# Substitutions in a minibinder against a putative pterin-4-alpha-carbinolamine dehydratase

The binder covers a mostly helical surface on a putative pterin-4-alpha-carbinolamine dehydratase from Actinocatenispora. Alanines and leucines give this surface nonpolar patches, interspersed with aspartate, glutamate and arginine side chains.

Target sequence: MGTLLSAQQVADGLRALPAWHGDTTEITRSYTAPDFLSGIRAVDAVADAAEAAGHHPDIDIRWTTITFTLVTHASGGVTEADLRLAATIDELLGTSA

Starting minibinder, 88 residues: MEIIMEGEIPPEVDERIRRLLERAIKWWAVRNRPADEADFTARVRRREAPGLPEGVAEYEAVADDGENRHTYVLTFDGSTLLEFRREH

In silico complex, binder last:
Amino acid sequence: MGTLLSAQQVADGLRALPAWHGDTTEITRSYTAPDFLSGIRAVDAVADAAEAAGHHPDIDIRWTTITFTLVTHASGGVTEADLRLAATIDELLGTSA
Amino acid sequence: MEIIMEGEIPPEVDERIRRLLERAIKWWAVRNRPADEADFTARVRRREAPGLPEGVAEYEAVADDGENRHTYVLTFDGSTLLEFRREH
Repeated sequence: MGTLLSAQQVADGLRALPAWHGDTTEITRSYTAPDFLSGIRAVDAVADAAEAAGHHPDIDIRWTTITFTLVTHASGGVTEADLRLAATIDELLGTSA
Repeated sequence: MEIIMEGEIPPEVDERIRRLLERAIKWWAVRNRPADEADFTARVRRREAPGLPEGVAEYEAVADDGENRHTYVLTFDGSTLLEFRREH
């Protein structure tokens, strides 16, 4: 868990994460896979990172579009853990997809 | 894909690095046909990274299949992943 970020801190963090959008309440990225199985593989990769980080996104799967939502529920908003995991997800999946 | 750990790496970190690298390279290979994840060899070593807080370690993983090369940096606090990023 971590300390809640201010609106400015979240905005600053999101400048480094152009695939992610949101505010202090949550941040979200949508990812569209080339096919359904590739989308499941993306979810599996993110799951491994989430387990390693001890921090987990909400994952919504709609056909080939996967939406990842990050917030630290125990803190009531976005924390550094959310920004760090967002950056890790970007390394796993790439930002151009 | 073959993953070679160079030097002493804590077992929990070793396992997490292996899973993350396998996922990252497998996903890359699927998107970059005709690349094959099975052809990669990854070599992992702890970096000397002065200035890191106590308990924090940085690892370098170089994955190479003879035509493609990816360098990843993974930072752990104990067994907890803090950062996973690609270098060059």

All structures and outcomes here are computed rather than measured, and every statement about binding rests on a predicted interface.

The starting binder meets the target through its first helix and fifth strand. Each step modifies the parent, the best design so far, and is compared with it.

## Step 1: Lys26Gln/Arg85Lys

Lys26Gln/Arg85Lys scores about level with the parent. Binder Lys26 in the helix lies near the similarly charged target Arg41, while the neutral glutamine only grazes it. On the strand, binder Arg85 hardly reaches target Glu91, whereas lysine rests against it. Both changes look chemically reasonable, but together they bring no net benefit and are not kept.

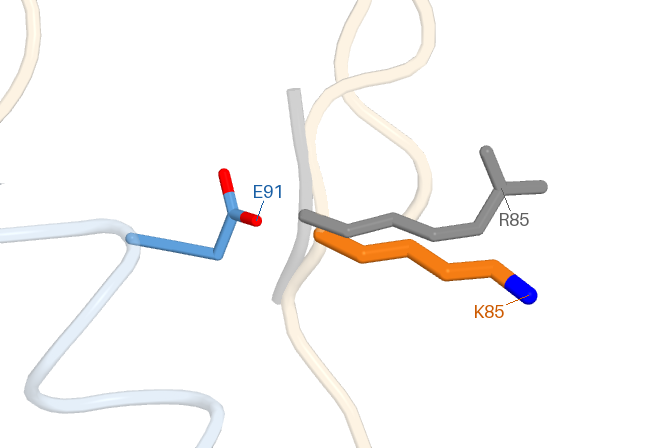
Binder Arg85Lys beside target Glu91, with the old side chain in gray, the new one in orange and the target in blue. Dashes in these pictures mark polar contacts in a single prediction; the discussion ignores those that don't recur across predictions.

## Step 2: Trp27Leu/Arg31Leu

Trp27Leu/Arg31Leu is a better predicted binder than the parent. In the binder helix, Trp27 lies against target Tyr31, Ala42 and Leu93; the smaller leucine sits against target Arg41 and Ala42. Binder Arg31 has no stable partner, but its replacement meets target Pro34, a nonpolar ring that suits leucine.

Binder Lys26 and Val30 also gain packing with target Arg41 and Ser38, respectively, suggesting that this end of the helix settles more closely. Neither substitution can be credited alone, and both enter the new parent.

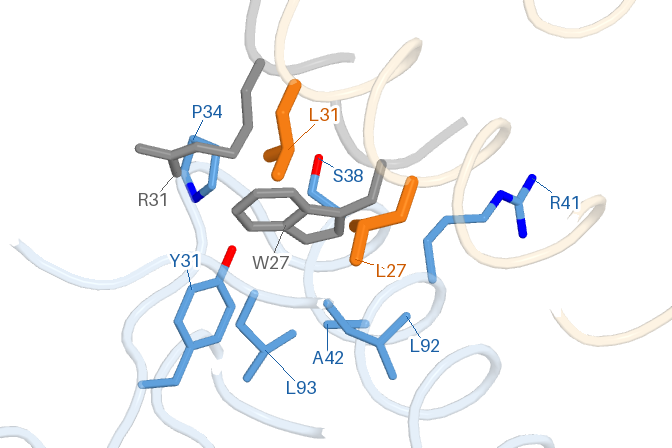
Binder Trp27Leu/Arg31Leu among target Tyr31, Pro34, Ser38, Arg41, Ala42 and Leu93.

## Step 3: Lys26Ile/Leu81Tyr

Lys26Ile/Leu81Tyr scores far below the parent. Binder Lys26 originally leans on target Arg41. Binder Leu81, on the strand, covers target Ala52 and Ala53 and forms a backbone-to-backbone hydrogen bond with Ala52. The variant cannot be placed reliably on the target, so its contacts are unknown. Tyrosine may fit poorly against the alanines, but this pair does not separate the two effects. The parent stays.

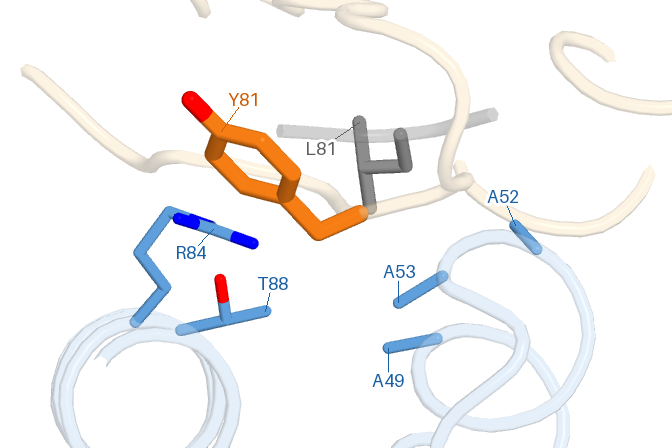
Binder Leu81Tyr, overlaid on the parent's pose, with target Ala49, Ala52, Ala53, Arg84 and Thr88.

## Step 4: Phe84Gln

Phe84Gln is a much poorer predicted binder and is set aside. Binder Phe84 extends from the strand onto target Thr88 and Leu92, and with glutamine no dependable binding arrangement emerges. A flexible polar amide probably cannot replace the broad nonpolar face that the ring offers to a leucine and a threonine methyl group.

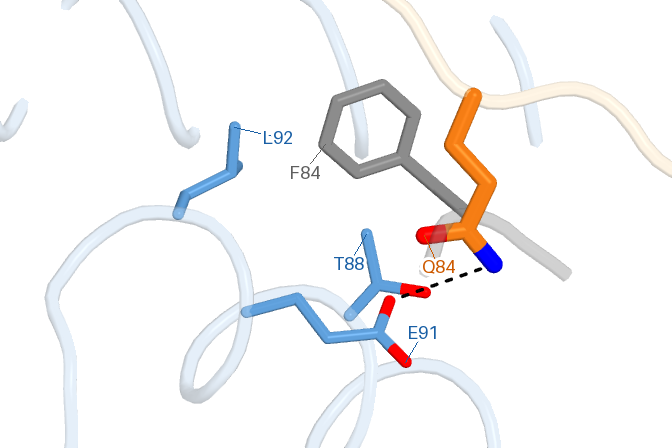
Binder Phe84Gln with target Thr88, Glu91 and Leu92.

## Step 5: Arg16Val/Leu81Val

Arg16Val/Leu81Val falls far below the parent. Both original binder residues touch target Ala52 and hydrogen-bond to its backbone, Arg16 from the helix and Leu81 from the strand. The variant's position on the target is uncertain. Shortening both side chains may leave that alanine poorly covered, although either substitution could dominate the loss. Neither is retained.

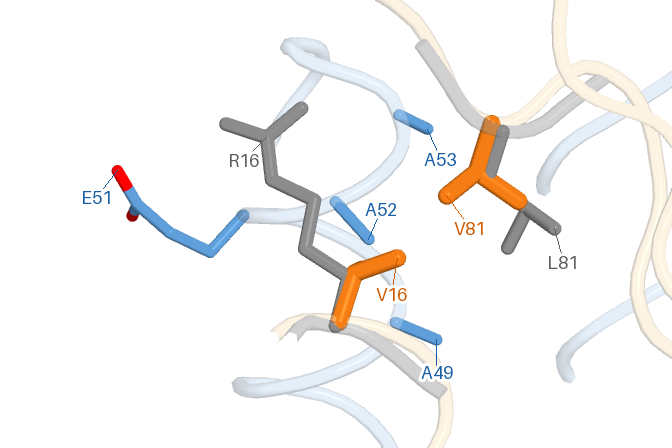
Binder Arg16Val/Leu81Val, superimposed on the parent's pose, with target Ala49, Glu51, Ala52 and Ala53.

## Step 6: Leu82Gln/Arg86Lys

Leu82Gln/Arg86Lys scores below the parent. On the binder strand, Leu82 only brushes target Arg84, whereas glutamine hydrogen-bonds to it. Binder residue 86 keeps its backbone hydrogen bond to target Glu91 with either side chain. These contacts do not explain the decline, and the pair is dropped. An added hydrogen bond does not guarantee a better prediction.

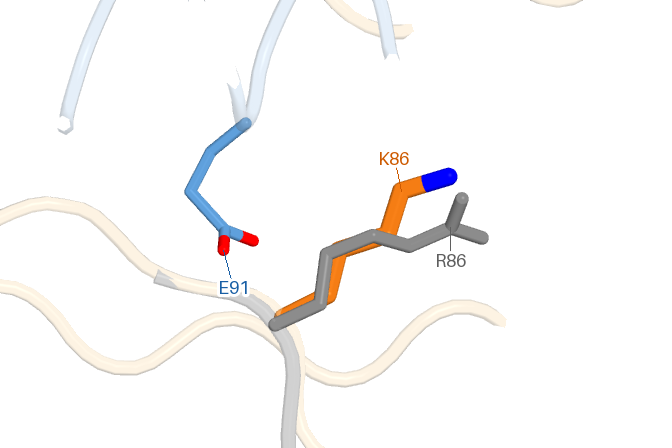
Binder Arg86Lys next to target Glu91.

## Step 7: Leu81Tyr

Leu81Tyr alone is a far poorer predicted binder than the parent. Where leucine fits against target Ala52 and Ala53, tyrosine yields no trustworthy complex. This substitution is therefore sufficient for a loss like that in step 3, leaving the effect of Lys26Ile unknown. The larger ring and its hydroxyl are probably hard to accommodate on the alanine patch, and leucine stays.

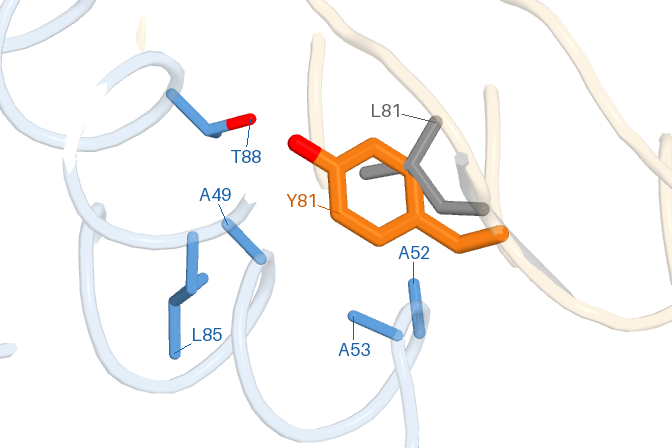
Binder Leu81Tyr, placed in the parent's pose, with target Ala49, Ala52, Ala53, Leu85 and Thr88.

## Step 8: Leu82Glu

Leu82Glu scores far below the parent and is discarded. Binder Leu82 makes only glancing contact with target Arg84. Glutamate could in principle form a salt bridge there, yet the variant has no well-defined placement. Together with step 6, this suggests that leucine serves a purpose polar residues cannot, perhaps supporting the binder's own fold.

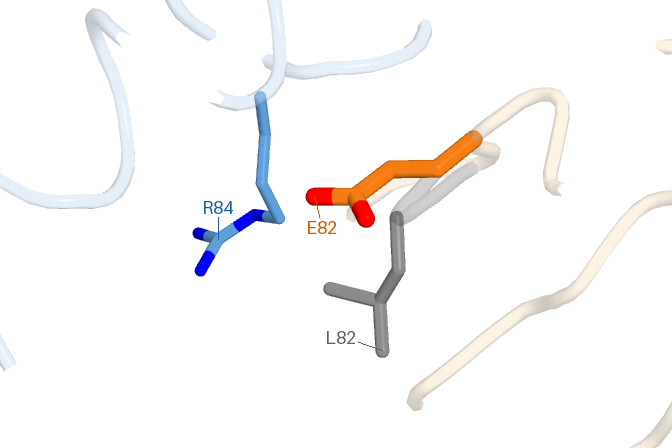
Binder Leu82Glu, overlaid on the parent's pose, near target Arg84.

## Step 9: Arg85Tyr

Arg85Tyr gives a much poorer predicted binder. In this parent, Arg85 on the binder strand rests against target Glu91; the tyrosine variant cannot be positioned with confidence. Since lysine is tolerated within the pair in step 1, a flexible, positive side chain may be what suits this acidic neighbor. Arginine is retained.

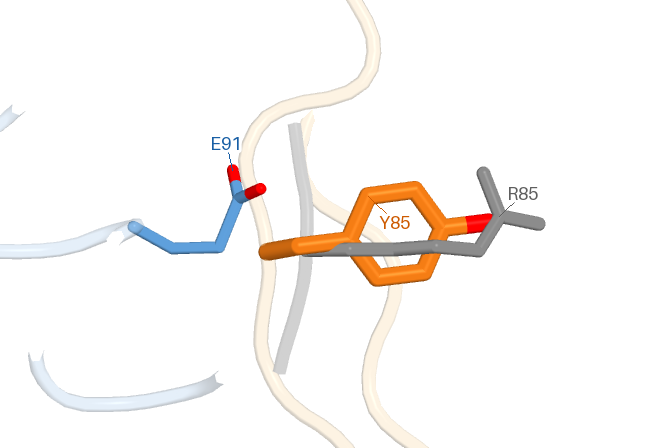
Binder Arg85Tyr, superimposed on the parent's pose, beside target Glu91.

## Step 10: Leu81Phe

Leu81Phe scores below the parent. Phenylalanine preserves the backbone hydrogen bond and the packing with target Ala52 and Ala53, and also reaches target Ala49 and Thr88. Binder Leu20 gains contact with target Asp48. The wider contact does not account for the loss, though the ring may fit less comfortably than leucine. The milder penalty relative to tyrosine suggests that the hydroxyl carries its own cost. The parent is unchanged.

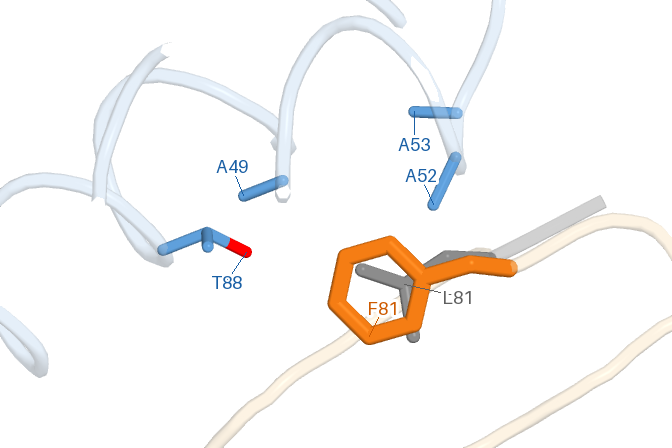
Binder Leu81Phe with target Ala49, Ala52, Ala53 and Thr88.

## Step 11: Leu27Arg

Leu27Arg is a far poorer predicted binder and is not kept. Binder Leu27 sits against target Arg41 and Ala42, while the arginine variant finds no reliable orientation. A likely reason is that the substitution puts a positive charge beside the target's arginine, at a spot suited to nonpolar packing.

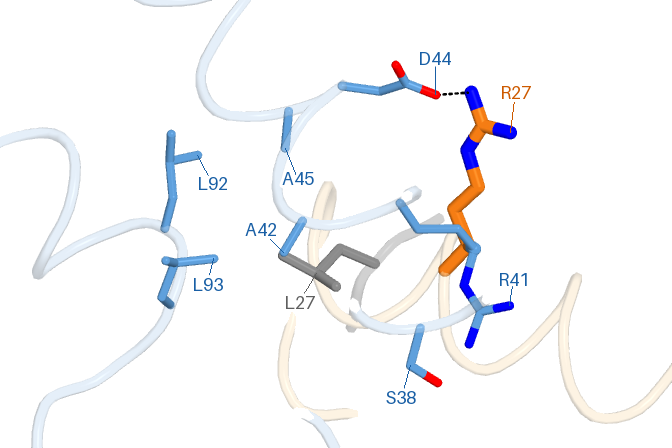
Binder Leu27Arg among target Ser38, Arg41, Ala42, Asp44, Ala45, Leu92 and Leu93.

## Step 12: Arg16Met/Ala24Val

With Arg16Met/Ala24Val, both in the binder helix, the design scores below the parent. Methionine still touches target Ala52 but loses arginine's hydrogen bond to its backbone. Binder residue 24 only skims target Leu92 as either alanine or valine, and binder Leu81 gains contact with target Ala49. The missing hydrogen bond is a plausible cause, but an effect of valine cannot be excluded. Both are set aside.

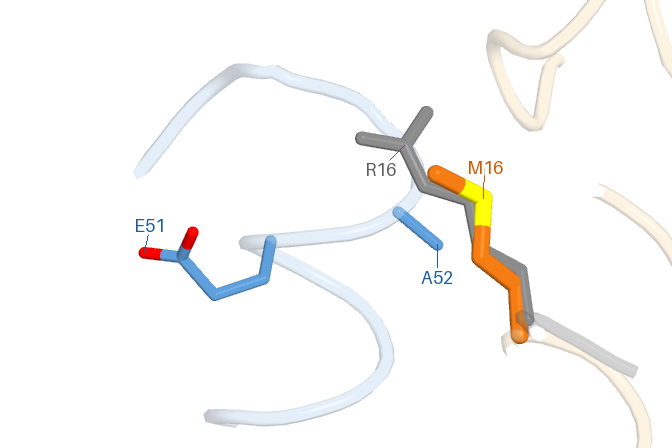
Binder Arg16Met with target Glu51 and Ala52.

## Step 13: Arg23Ser

Arg23Ser scores far above the parent. From the binder helix, Arg23 stretches across target Asp44, Ala45 and Asp48, forming salt bridges with both aspartates. Serine gives up those bridges, keeps the Ala45 contact and hydrogen-bonds to Asp48. Binder Leu20 also comes against target Asp48.

A small polar residue may let the helices fit together more snugly. Exposed salt bridges often contribute little, because forming them displaces water and restrains long side chains. Ser23 is carried forward.

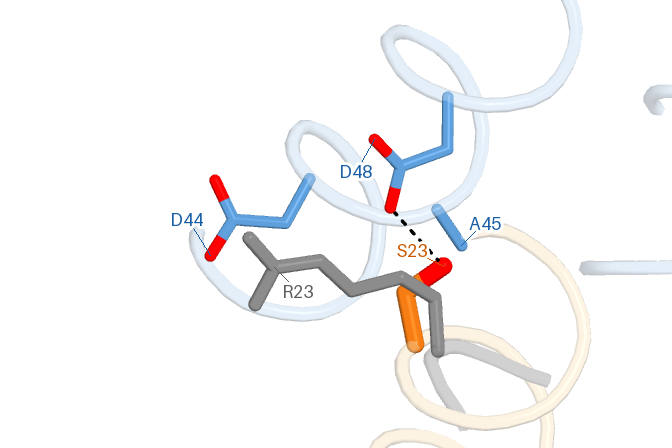
Binder Arg23Ser facing target Asp44, Ala45 and Asp48.

## Step 14: Arg33Pro

Arg33Pro is a better predicted binder and becomes the parent. Arg33, in a binder loop, forms a salt bridge with target Asp35, whereas proline makes no lasting contact with the target. Nearby, binder Val30 gains packing against target Arg41. The benefit is probably indirect: proline restricts the backbone and may steady the loop following the helix.

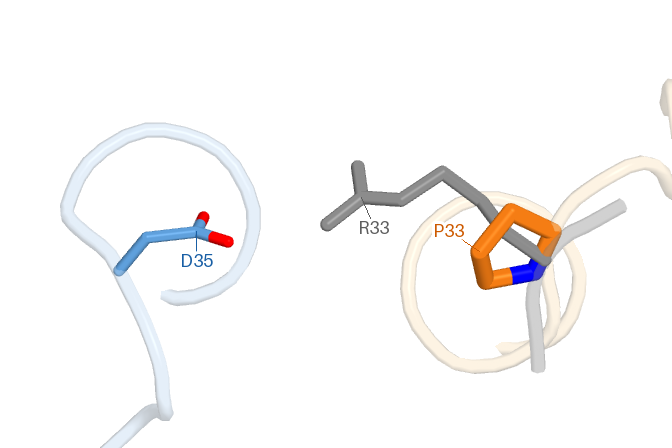
Binder Arg33Pro with target Asp35.

## Step 15: Leu81Val

Leu81Val alone scores far below the parent. Valine keeps the backbone hydrogen bond and packing with target Ala52 but no longer reaches Ala53. Elsewhere, binder Leu20 trades target Leu92 for Ala52, binder Ser23 adds packing with target Asp48, and binder Phe84 loses target Glu91. The shorter, beta-branched side chain appears to shift the interface beyond its own site, and leucine is retained.

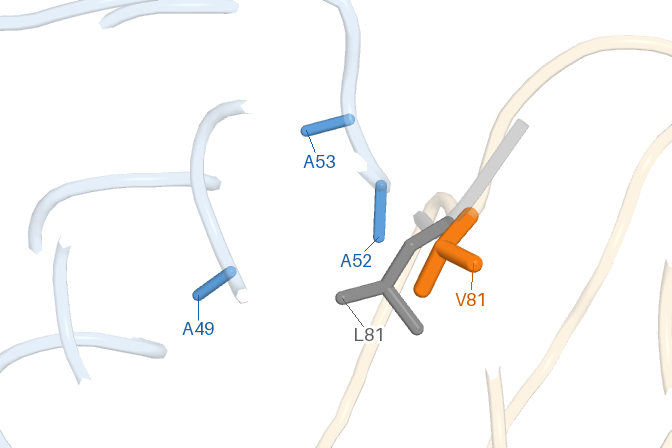
Binder Leu81Val with target Ala49, Ala52 and Ala53.

## Step 16: Leu27Phe/Val30Glu

Leu27Phe/Val30Glu scores about the same as the parent. In the binder helix, phenylalanine keeps leucine's contacts with target Arg41 and Ala42 and adds target Tyr31 and Leu93. Glutamate, like valine, touches target Ser38 and Arg41; it also reaches target Leu37 but lies near the negative charge of target Asp35. Binder Ser23 and Lys26 gain packing with target Asp44 and Arg41, respectively. Extra packing and charge repulsion may cancel, although neither effect is isolated. The parent stands.

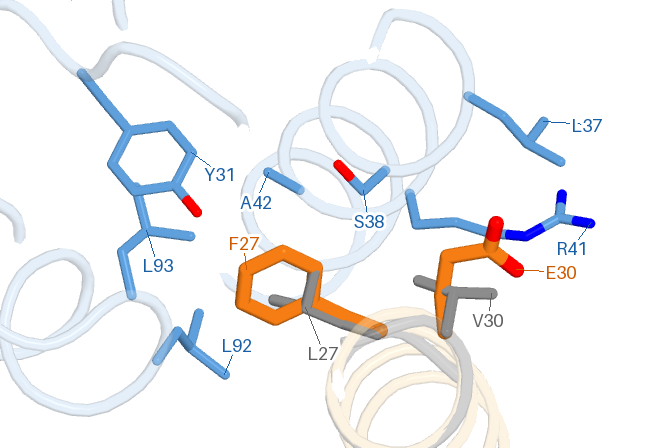
Binder Leu27Phe/Val30Glu among target Tyr31, Leu37, Ser38, Arg41, Ala42 and Leu93.

## The resulting design: Arg23Ser/Trp27Leu/Arg31Leu/Arg33Pro

The best design in the series combines the substitutions of steps 2, 13 and 14. It scores far above the starting design, and its interface is predicted with confidence.

Its sequence: MEIIMEGEIPPEVDERIRRLLESAIKLWAVLNPPADEADFTARVRRREAPGLPEGVAEYEAVADDGENRHTYVLTFDGSTLLEFRREH

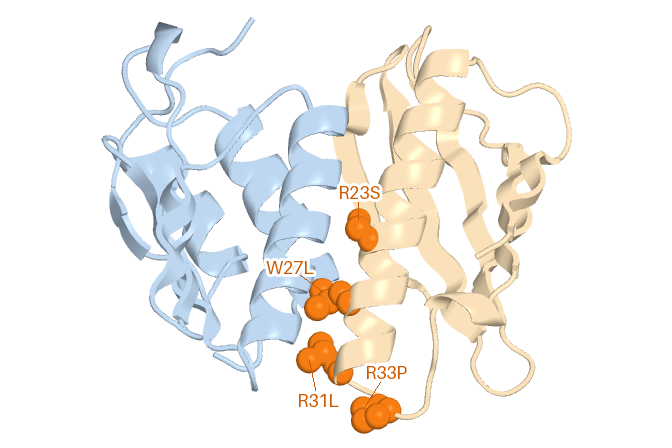
The whole complex, with the target in pale blue, the binder in pale orange and the side chains that differ from the start as orange spheres.

## What this target wants from a binder

On the binder strand, the predictions favor nonpolar side chains of a particular shape: Leu81 against target Ala52 and Ala53, with its backbone hydrogen bond, and Phe84 against target Thr88, Glu91 and Leu92. Leucine outranks both a smaller residue and two larger ones at position 81, and glutamine is a poor replacement at 84. The predictions also favor keeping binder Leu82 and a positive residue at 85, beside the backbone hydrogen bond from binder Arg86 to target Glu91.

On the binder helix, they favor a small hydrogen-bonding serine at 23, facing target Ala45 and Asp48, and nonpolar residues at 27 and 31, facing target Ala42 and Pro34. Binder Arg16, Arg19, Leu20 and Val30 complete this face, and Arg16 seems worth preserving, though it is only replaced in paired substitutions. Proline suits the following loop at 33.

The predictions argue against arginine at binder position 27, glutamate at 82 and tyrosine at 81 or 85. They also caution against choosing residues for salt bridges or added contacts alone, since close fit appears to matter more on this alanine-rich surface.